Biochemist: The target is a DUF3343 domain-containing protein from Intestinimonas, and the binder is a 74-residue minibinder.

Target sequence: MAPGMRGGGYLLLAFASTHAAMEAQRALSARLPVTVMPTLRQITAACGISLRVEARDQGVLAAALEEGAVPPGDYRLYWVQDGTPRPWPPTIEDQTEEGMRCP

Starting binder: SQEEEENLSPAMRQIFDMARGFFEAMAKREGLKLTHETAEEGLRRFRRLVRGRVSEKQIRMLRRLLNRFVEENQ

Backbone model:
Amino acid sequence: MAPGMRGGGYLLLAFASTHAAMEAQRALSARLPVTVMPTLRQITAACGISLRVEARDQGVLAAALEEGAVPPGDYRLYWVQDGTPRPWPPTIEDQTEEGMRCP
Amino acid sequence: SQEEEENLSPAMRQIFDMARGFFEAMAKREGLKLTHETAEEGLRRFRRLVRGRVSEKQIRMLRRLLNRFVEENQ
Repeated sequence: MAPGMRGGGYLLLAFASTHAAMEAQRALSARLPVTVMPTLRQITAACGISLRVEARDQGVLAAALEEGAVPPGDYRLYWVQDGTPRPWPPTIEDQTEEGMRCP
Repeated sequence: SQEEEENLSPAMRQIFDMARGFFEAMAKREGLKLTHETAEEGLRRFRRLVRGRVSEKQIRMLRRLLNRFVEENQ
């Protein structure tokens, strides 16, 4: 097995301010397990604190976000796979890289 | 049916897992049964939540997958 490989993926919320991160932690922890972790270096964010949500809890997270538990402007959502974050859900542009391009 | 679900791309599978989980959580929260009508409402709300991040093609696939989920749980 290659060094540095990590199995599984998870969801990460990154924030523009420490206040937003702390309020989100409080609101989300009342609904689902969240883990505080350092913001991944690949993510440009003003706040170095992020929240990790396990994949199995993504439905409950989505329902909490739909209810307004975290203001939509306060966070960005990423899927982290093998340490590499990607915006989540994927954009249409992420889907078309294999298709409609003619070299 | 189940074979189509198992052949989803990794990205589409991840989007479907979130949409299904959202649908289940929403239905439980509001005391709704898992029916085609509640699946359509769940999809409508999910679409608004992920606005700008999920294509119309993906939405059509999600609708088909959620309807199959409902049928399998009747």

What is the site like?

Structural biologist: It combines a target helix carrying Ala62, Leu65 and the acidic Glu66 and Glu67 with a loop presenting Trp88, Pro89 and Pro90. Every structure and shift in binding here is computed, not measured. Each design modifies the template, meaning the best binder so far.

Biochemist: What happens with leucine in place of the binder's Arg53?

Structural biologist: That loop arginine rests against target Pro89. The design ranks far lower, with no reliable pose. Perhaps the position is exposed enough to need a polar group.

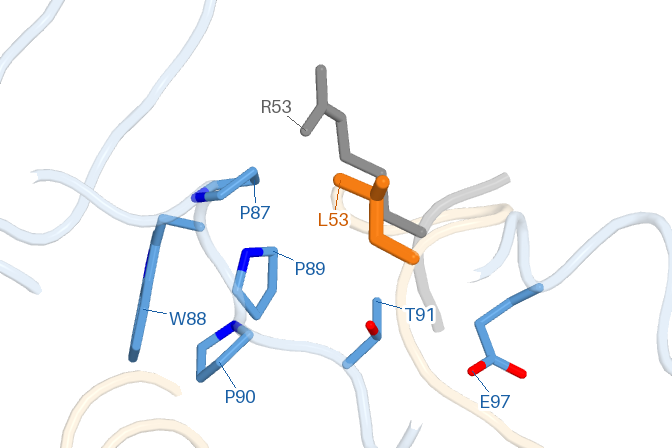
Leucine in place of Arg53 near target Pro89, with the old side chain gray, the new orange and target residues blue. Throughout, dashed lines are the polar contacts of just the one model drawn; the text counts only contacts that most of the models share.

Biochemist: And tryptophan in place of binder Arg29?

Structural biologist: From helix 2, Arg29 forms salt bridges with target Glu66 and Glu67 and hydrogen-bonds to the Ala63 backbone. Predicted affinity falls sharply, and placement becomes uncertain. A neutral ring presumably cannot replace that charge pairing.

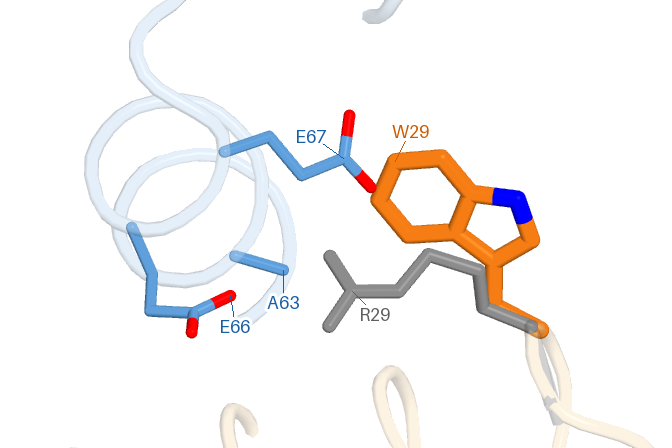
Tryptophan in place of Arg29, with target Ala63, Glu66 and Glu67.

Biochemist: What about tyrosine in place of Leu49, in the binder's third helix?

Structural biologist: Leu49 nestles against target Ala62 and Leu65. The modelled interface deteriorates. Tyrosine keeps both and adds Glu66, but the binder shifts. Despite new contacts elsewhere, its Arg29 loses the bonds to target Ala63 and Glu66, and its Met18 leaves target Leu11. The ring may be too large.

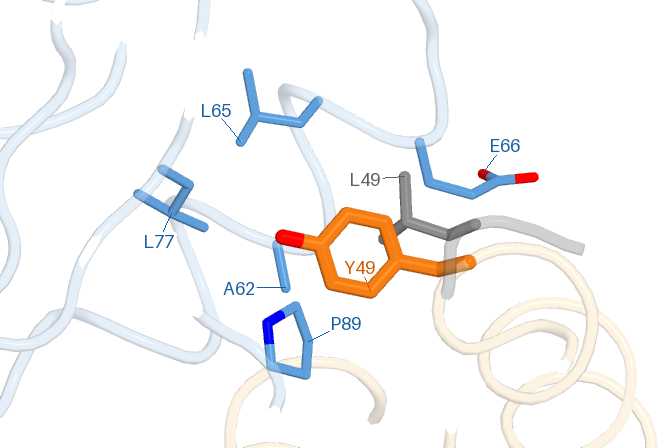
Tyrosine in place of Leu49, with target Ala62, Leu65 and Glu66.

Biochemist: Threonine in place of binder Gly21?

Structural biologist: This helix 2 glycine grazes target Gly59. The change is predicted to weaken binding greatly, and no convincing complex emerges. There may be no room for a branched side chain.

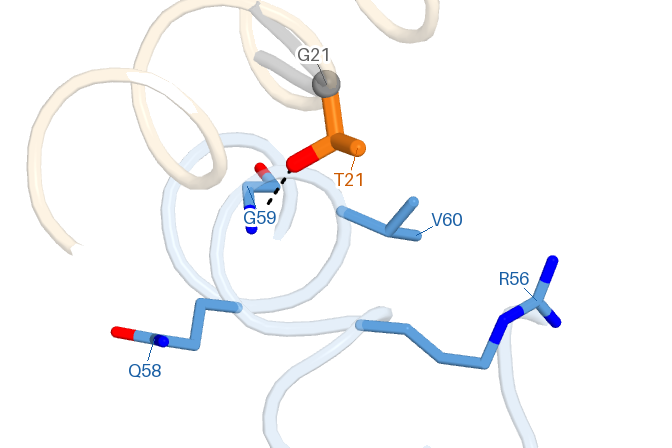
Threonine in place of Gly21, with target Gly59 and Val60.

Biochemist: How does leucine in place of binder Gln14 fare?

Structural biologist: Gln14, also in helix 2, lies against target Trp88. This design ranks much lower. Leucine touches both Trp79 and Trp88 on the target, so the contacts don't explain the loss.

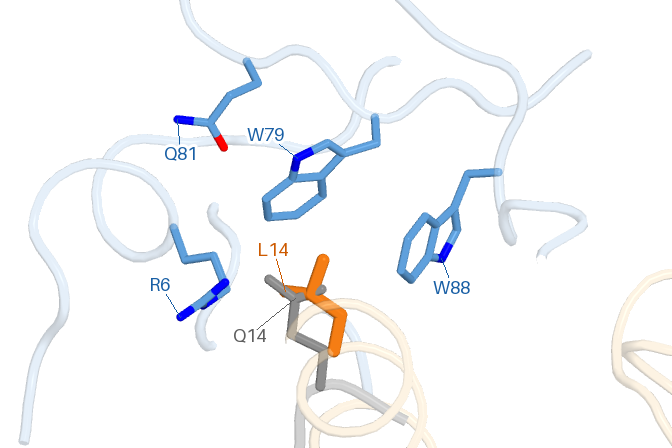
Leucine in place of Gln14, with target Trp79 and Trp88.

Biochemist: And tyrosine in place of binder Arg53, the neighbor of target Pro89?

Structural biologist: Predicted affinity falls steeply, leaving no dependable pose. As with leucine, a largely hydrophobic side chain seems ill suited to this loop.

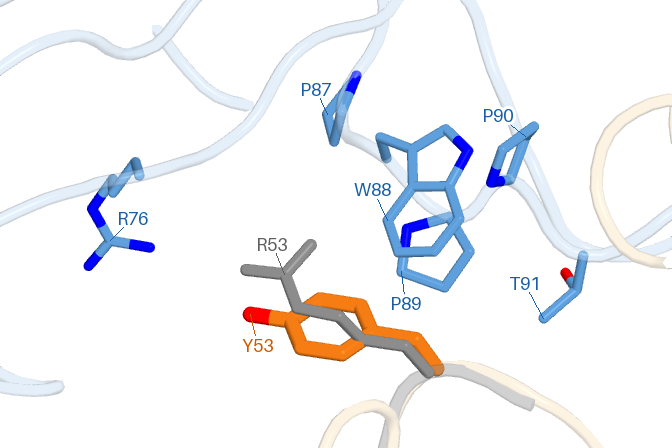
Tyrosine in place of Arg53, with target Trp88, Pro89 and Pro90.

Biochemist: What does tyrosine in place of binder Gln14 do, beside target Trp88?

Structural biologist: The modelled interface deteriorates badly, and the binder's position is unclear. Taken with leucine, this hints that glutamine's slim, polar amide matters.

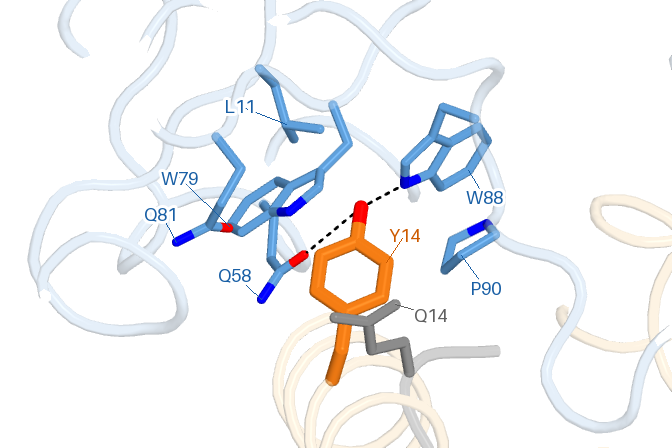
Tyrosine in place of Gln14, with target Trp79 and Trp88.

Biochemist: Asparagine in place of binder Arg29, which pairs with the target's glutamates?

Structural biologist: That ranks far lower, without a trustworthy pose. Asparagine is polar, but probably lacks the necessary reach and charge.

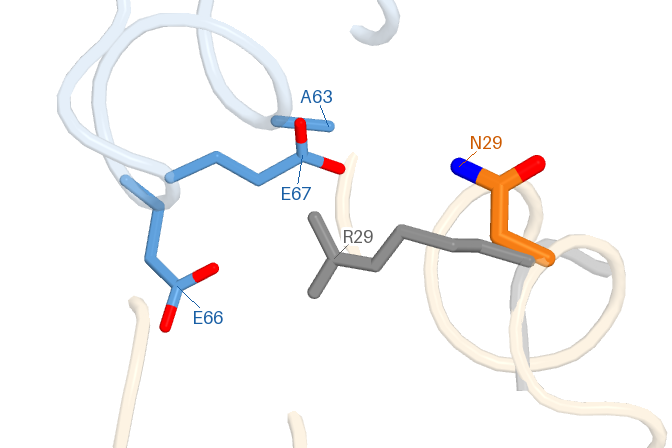
Asparagine in place of Arg29, with target Ala63, Glu66 and Glu67.

Biochemist: How about tyrosine in place of binder Val50?

Structural biologist: This helix 3 valine touches target Pro89. The change is predicted to weaken binding severely. No clear arrangement emerges, so crowding by the ring is only a guess.

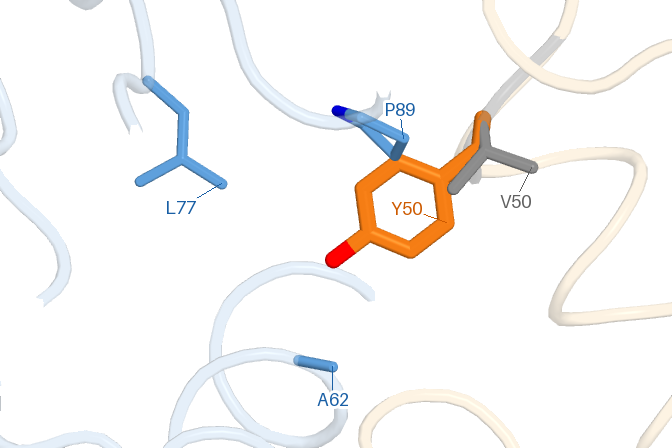
Tyrosine in place of Val50, with target Ala62, Leu77 and Pro89.

Biochemist: And isoleucine in place of binder Leu49, against target Ala62 and Leu65?

Structural biologist: Predicted affinity falls a long way. Isoleucine keeps target Ala62 and gains Glu66 but loses Leu65. Tyrosine retains Leu65 and costs less, which suggests that reaching this hydrophobic partner matters.

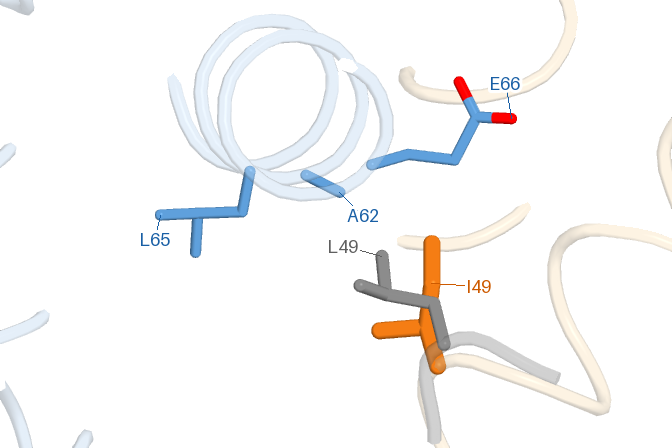
Isoleucine in place of Leu49, with target Ala62, Leu65 and Glu66.

Biochemist: What about glutamine in place of binder Arg53, at target Pro89?

Structural biologist: The design ranks higher and becomes the template. Glutamine still meets Pro89, so the contacts offer no clear cause. It may suit the loop by staying flexible and polar, unlike leucine or tyrosine, while shedding the charge.

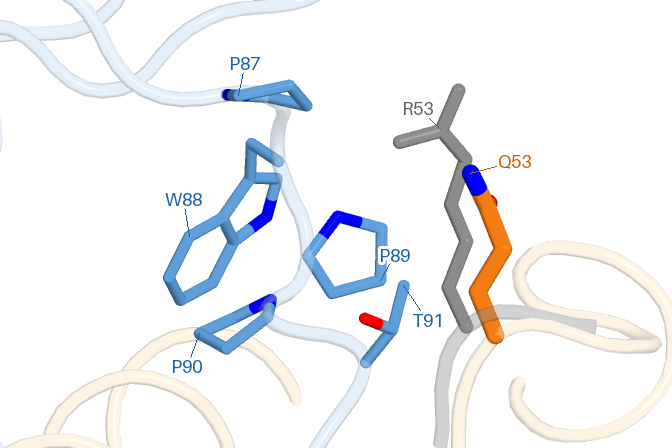
Glutamine in place of Arg53, with target Trp88, Pro89 and Pro90.

Biochemist: With Gln53 carried forward, what does tyrosine in place of binder Ile15 do?

Structural biologist: Ile15 sits against target Pro90 from helix 2. The modelled interface deteriorates greatly, with no credible pose. The space beside that proline may fit only a compact side chain.

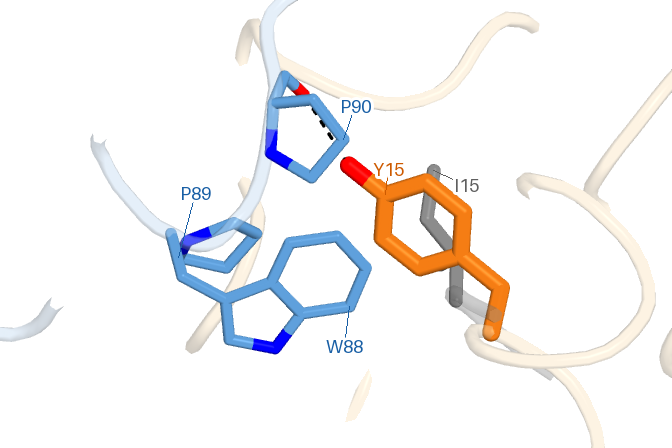
Tyrosine in place of Ile15, with target Trp88, Pro89 and Pro90.

Biochemist: Glutamate in place of binder Ala11?

Structural biologist: One helical turn earlier, Ala11 also meets target Pro90. Predicted affinity falls. Glutamate loses that contact and only brushes target Arg86 and Trp88, apparently giving up a nonpolar fit without gaining a salt bridge.

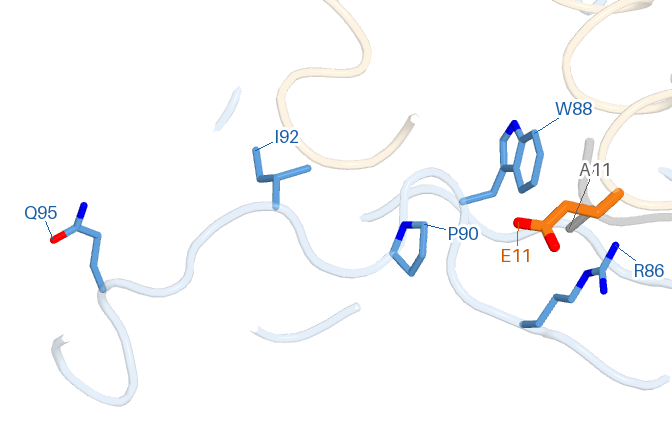
Glutamate in place of Ala11, with target Arg86, Trp88 and Pro90.

Biochemist: And arginine in place of Lys57, in the binder's fourth helix?

Structural biologist: The lysine just skims target Asp94. The ranking is about the same, so the template stays. Arginine finds no lasting partner, suggesting that this position contributes little.

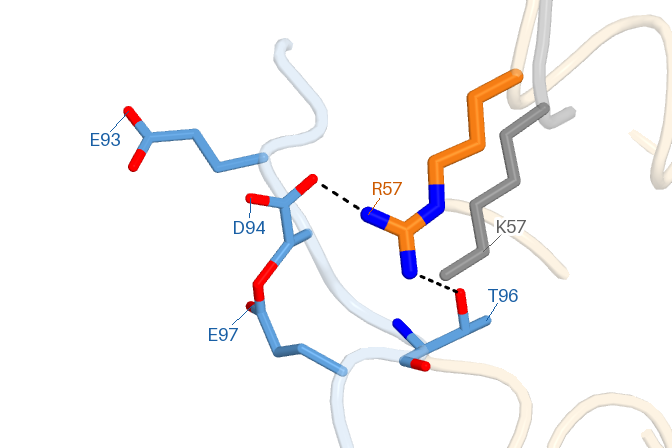
Arginine in place of Lys57, with target Glu93 and Asp94.

Biochemist: Tyrosine in place of binder Phe69?

Structural biologist: This helix 4 residue has no persistent contact with the target. Predicted affinity is essentially unchanged, and the change isn't kept. Tyrosine makes none either, its hydroxyl probably being too distant to matter.

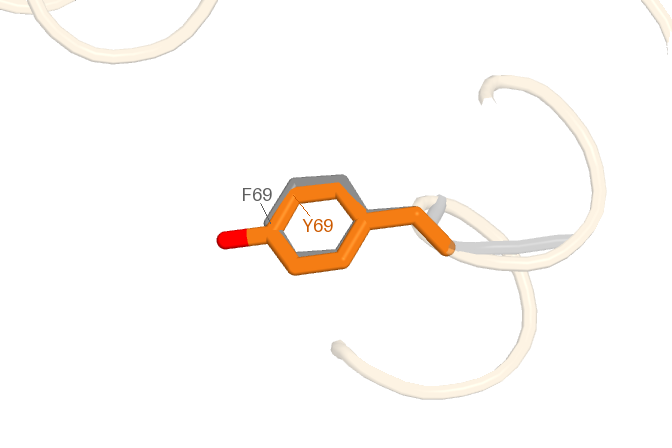
Tyrosine in place of Phe69, with no target residue near enough to draw.

Biochemist: What happens with valine in place of binder Met18?

Structural biologist: Met18 extends from helix 2 among target Leu11, Gln58, Ala62 and Trp88. The design ranks much lower and cannot be placed reliably. Short, branched valine likely cannot fill that pocket.

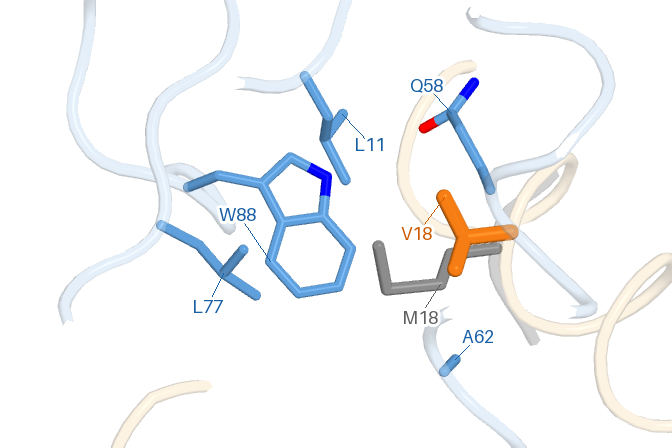
Valine in place of Met18, with target Leu11, Gln58, Ala62 and Trp88.

Biochemist: And leucine in place of binder Arg29, the partner of target Glu66 and Glu67?

Structural biologist: It is predicted to weaken binding greatly. The binder adopts a different pose, with leucine against target Pro38 and Leu40. As with tryptophan and asparagine, losing the charge seems to remove an anchor.

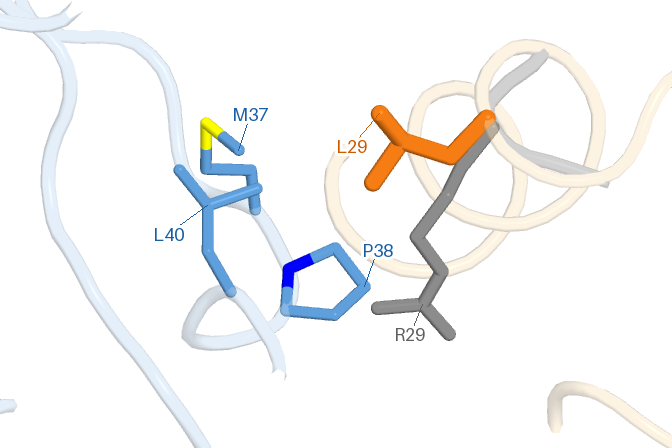
Leucine in place of Arg29, with target Met37, Pro38 and Leu40.

Biochemist: How about arginine in place of the binder's own Gln58?

Structural biologist: That helix 4 glutamine makes only glancing contact with target Ile92 and Glu93. The modelled interface improves, and this becomes the template. Arginine hydrogen-bonds to the backbone of target Pro90 and Thr91, plausibly because its long side chain brings donors to the loop's carbonyls. Binder Met18 also gains a backbone hydrogen bond with target Gln58, while binder Val50 loses target Pro89.

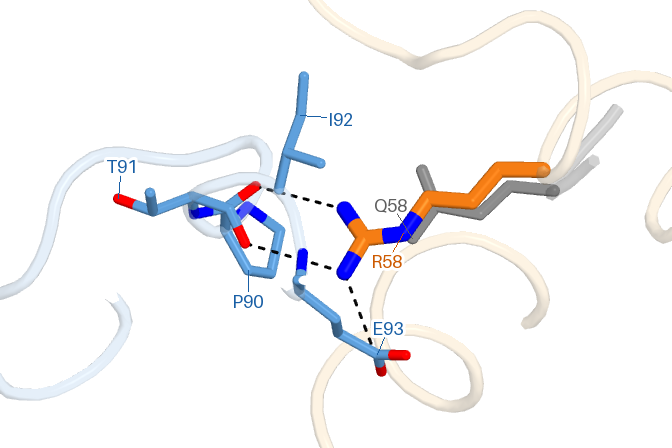
Arginine in place of binder Gln58, with target Pro90, Thr91, Ile92 and Glu93.

Biochemist: Which design is best overall?

Structural biologist: The one with glutamine in place of Arg53 and arginine in place of binder Gln58. It ranks far higher than the start, and its interface is predicted with confidence.

Final binder: SQEEEENLSPAMRQIFDMARGFFEAMAKREGLKLTHETAEEGLRRFRRLVRGQVSEKRIRMLRRLLNRFVEENQ

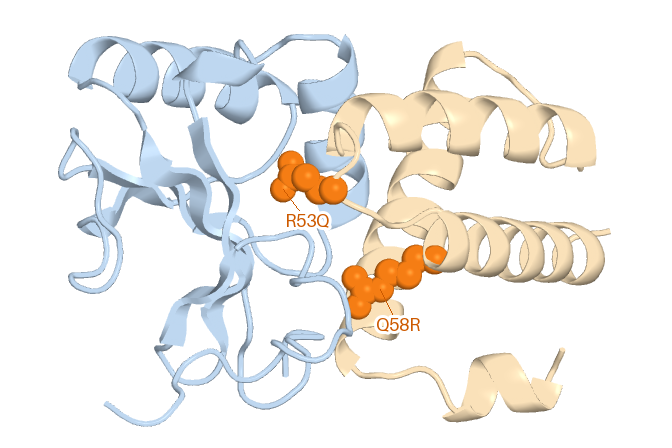
The final complex, with the target pale blue, the binder pale orange, and binder Gln53 and Arg58 as orange spheres.

Biochemist: So what does this target want from a binder?

Structural biologist: Along the target's helix, the predictions favor arginine at binder position 29 to pair with the glutamates, a long, flexible methionine at 18 to fill the pocket, and leucine at 49 to reach target Leu65. Binder Phe22, Ala25 and Arg45 also touch this helix, though their alternatives are untested.

Along the target's loop, they favor compact nonpolar side chains at binder positions 11, 15 and 50, glutamines at 14 and 53, and arginine at 58 to engage the backbone. They argue against neutral residues at 29, threonine for the glycine at 21, glutamate at 11, leucine at 14 or 53, branching near the backbone at 18 or 49, and tyrosine at any interface position tried.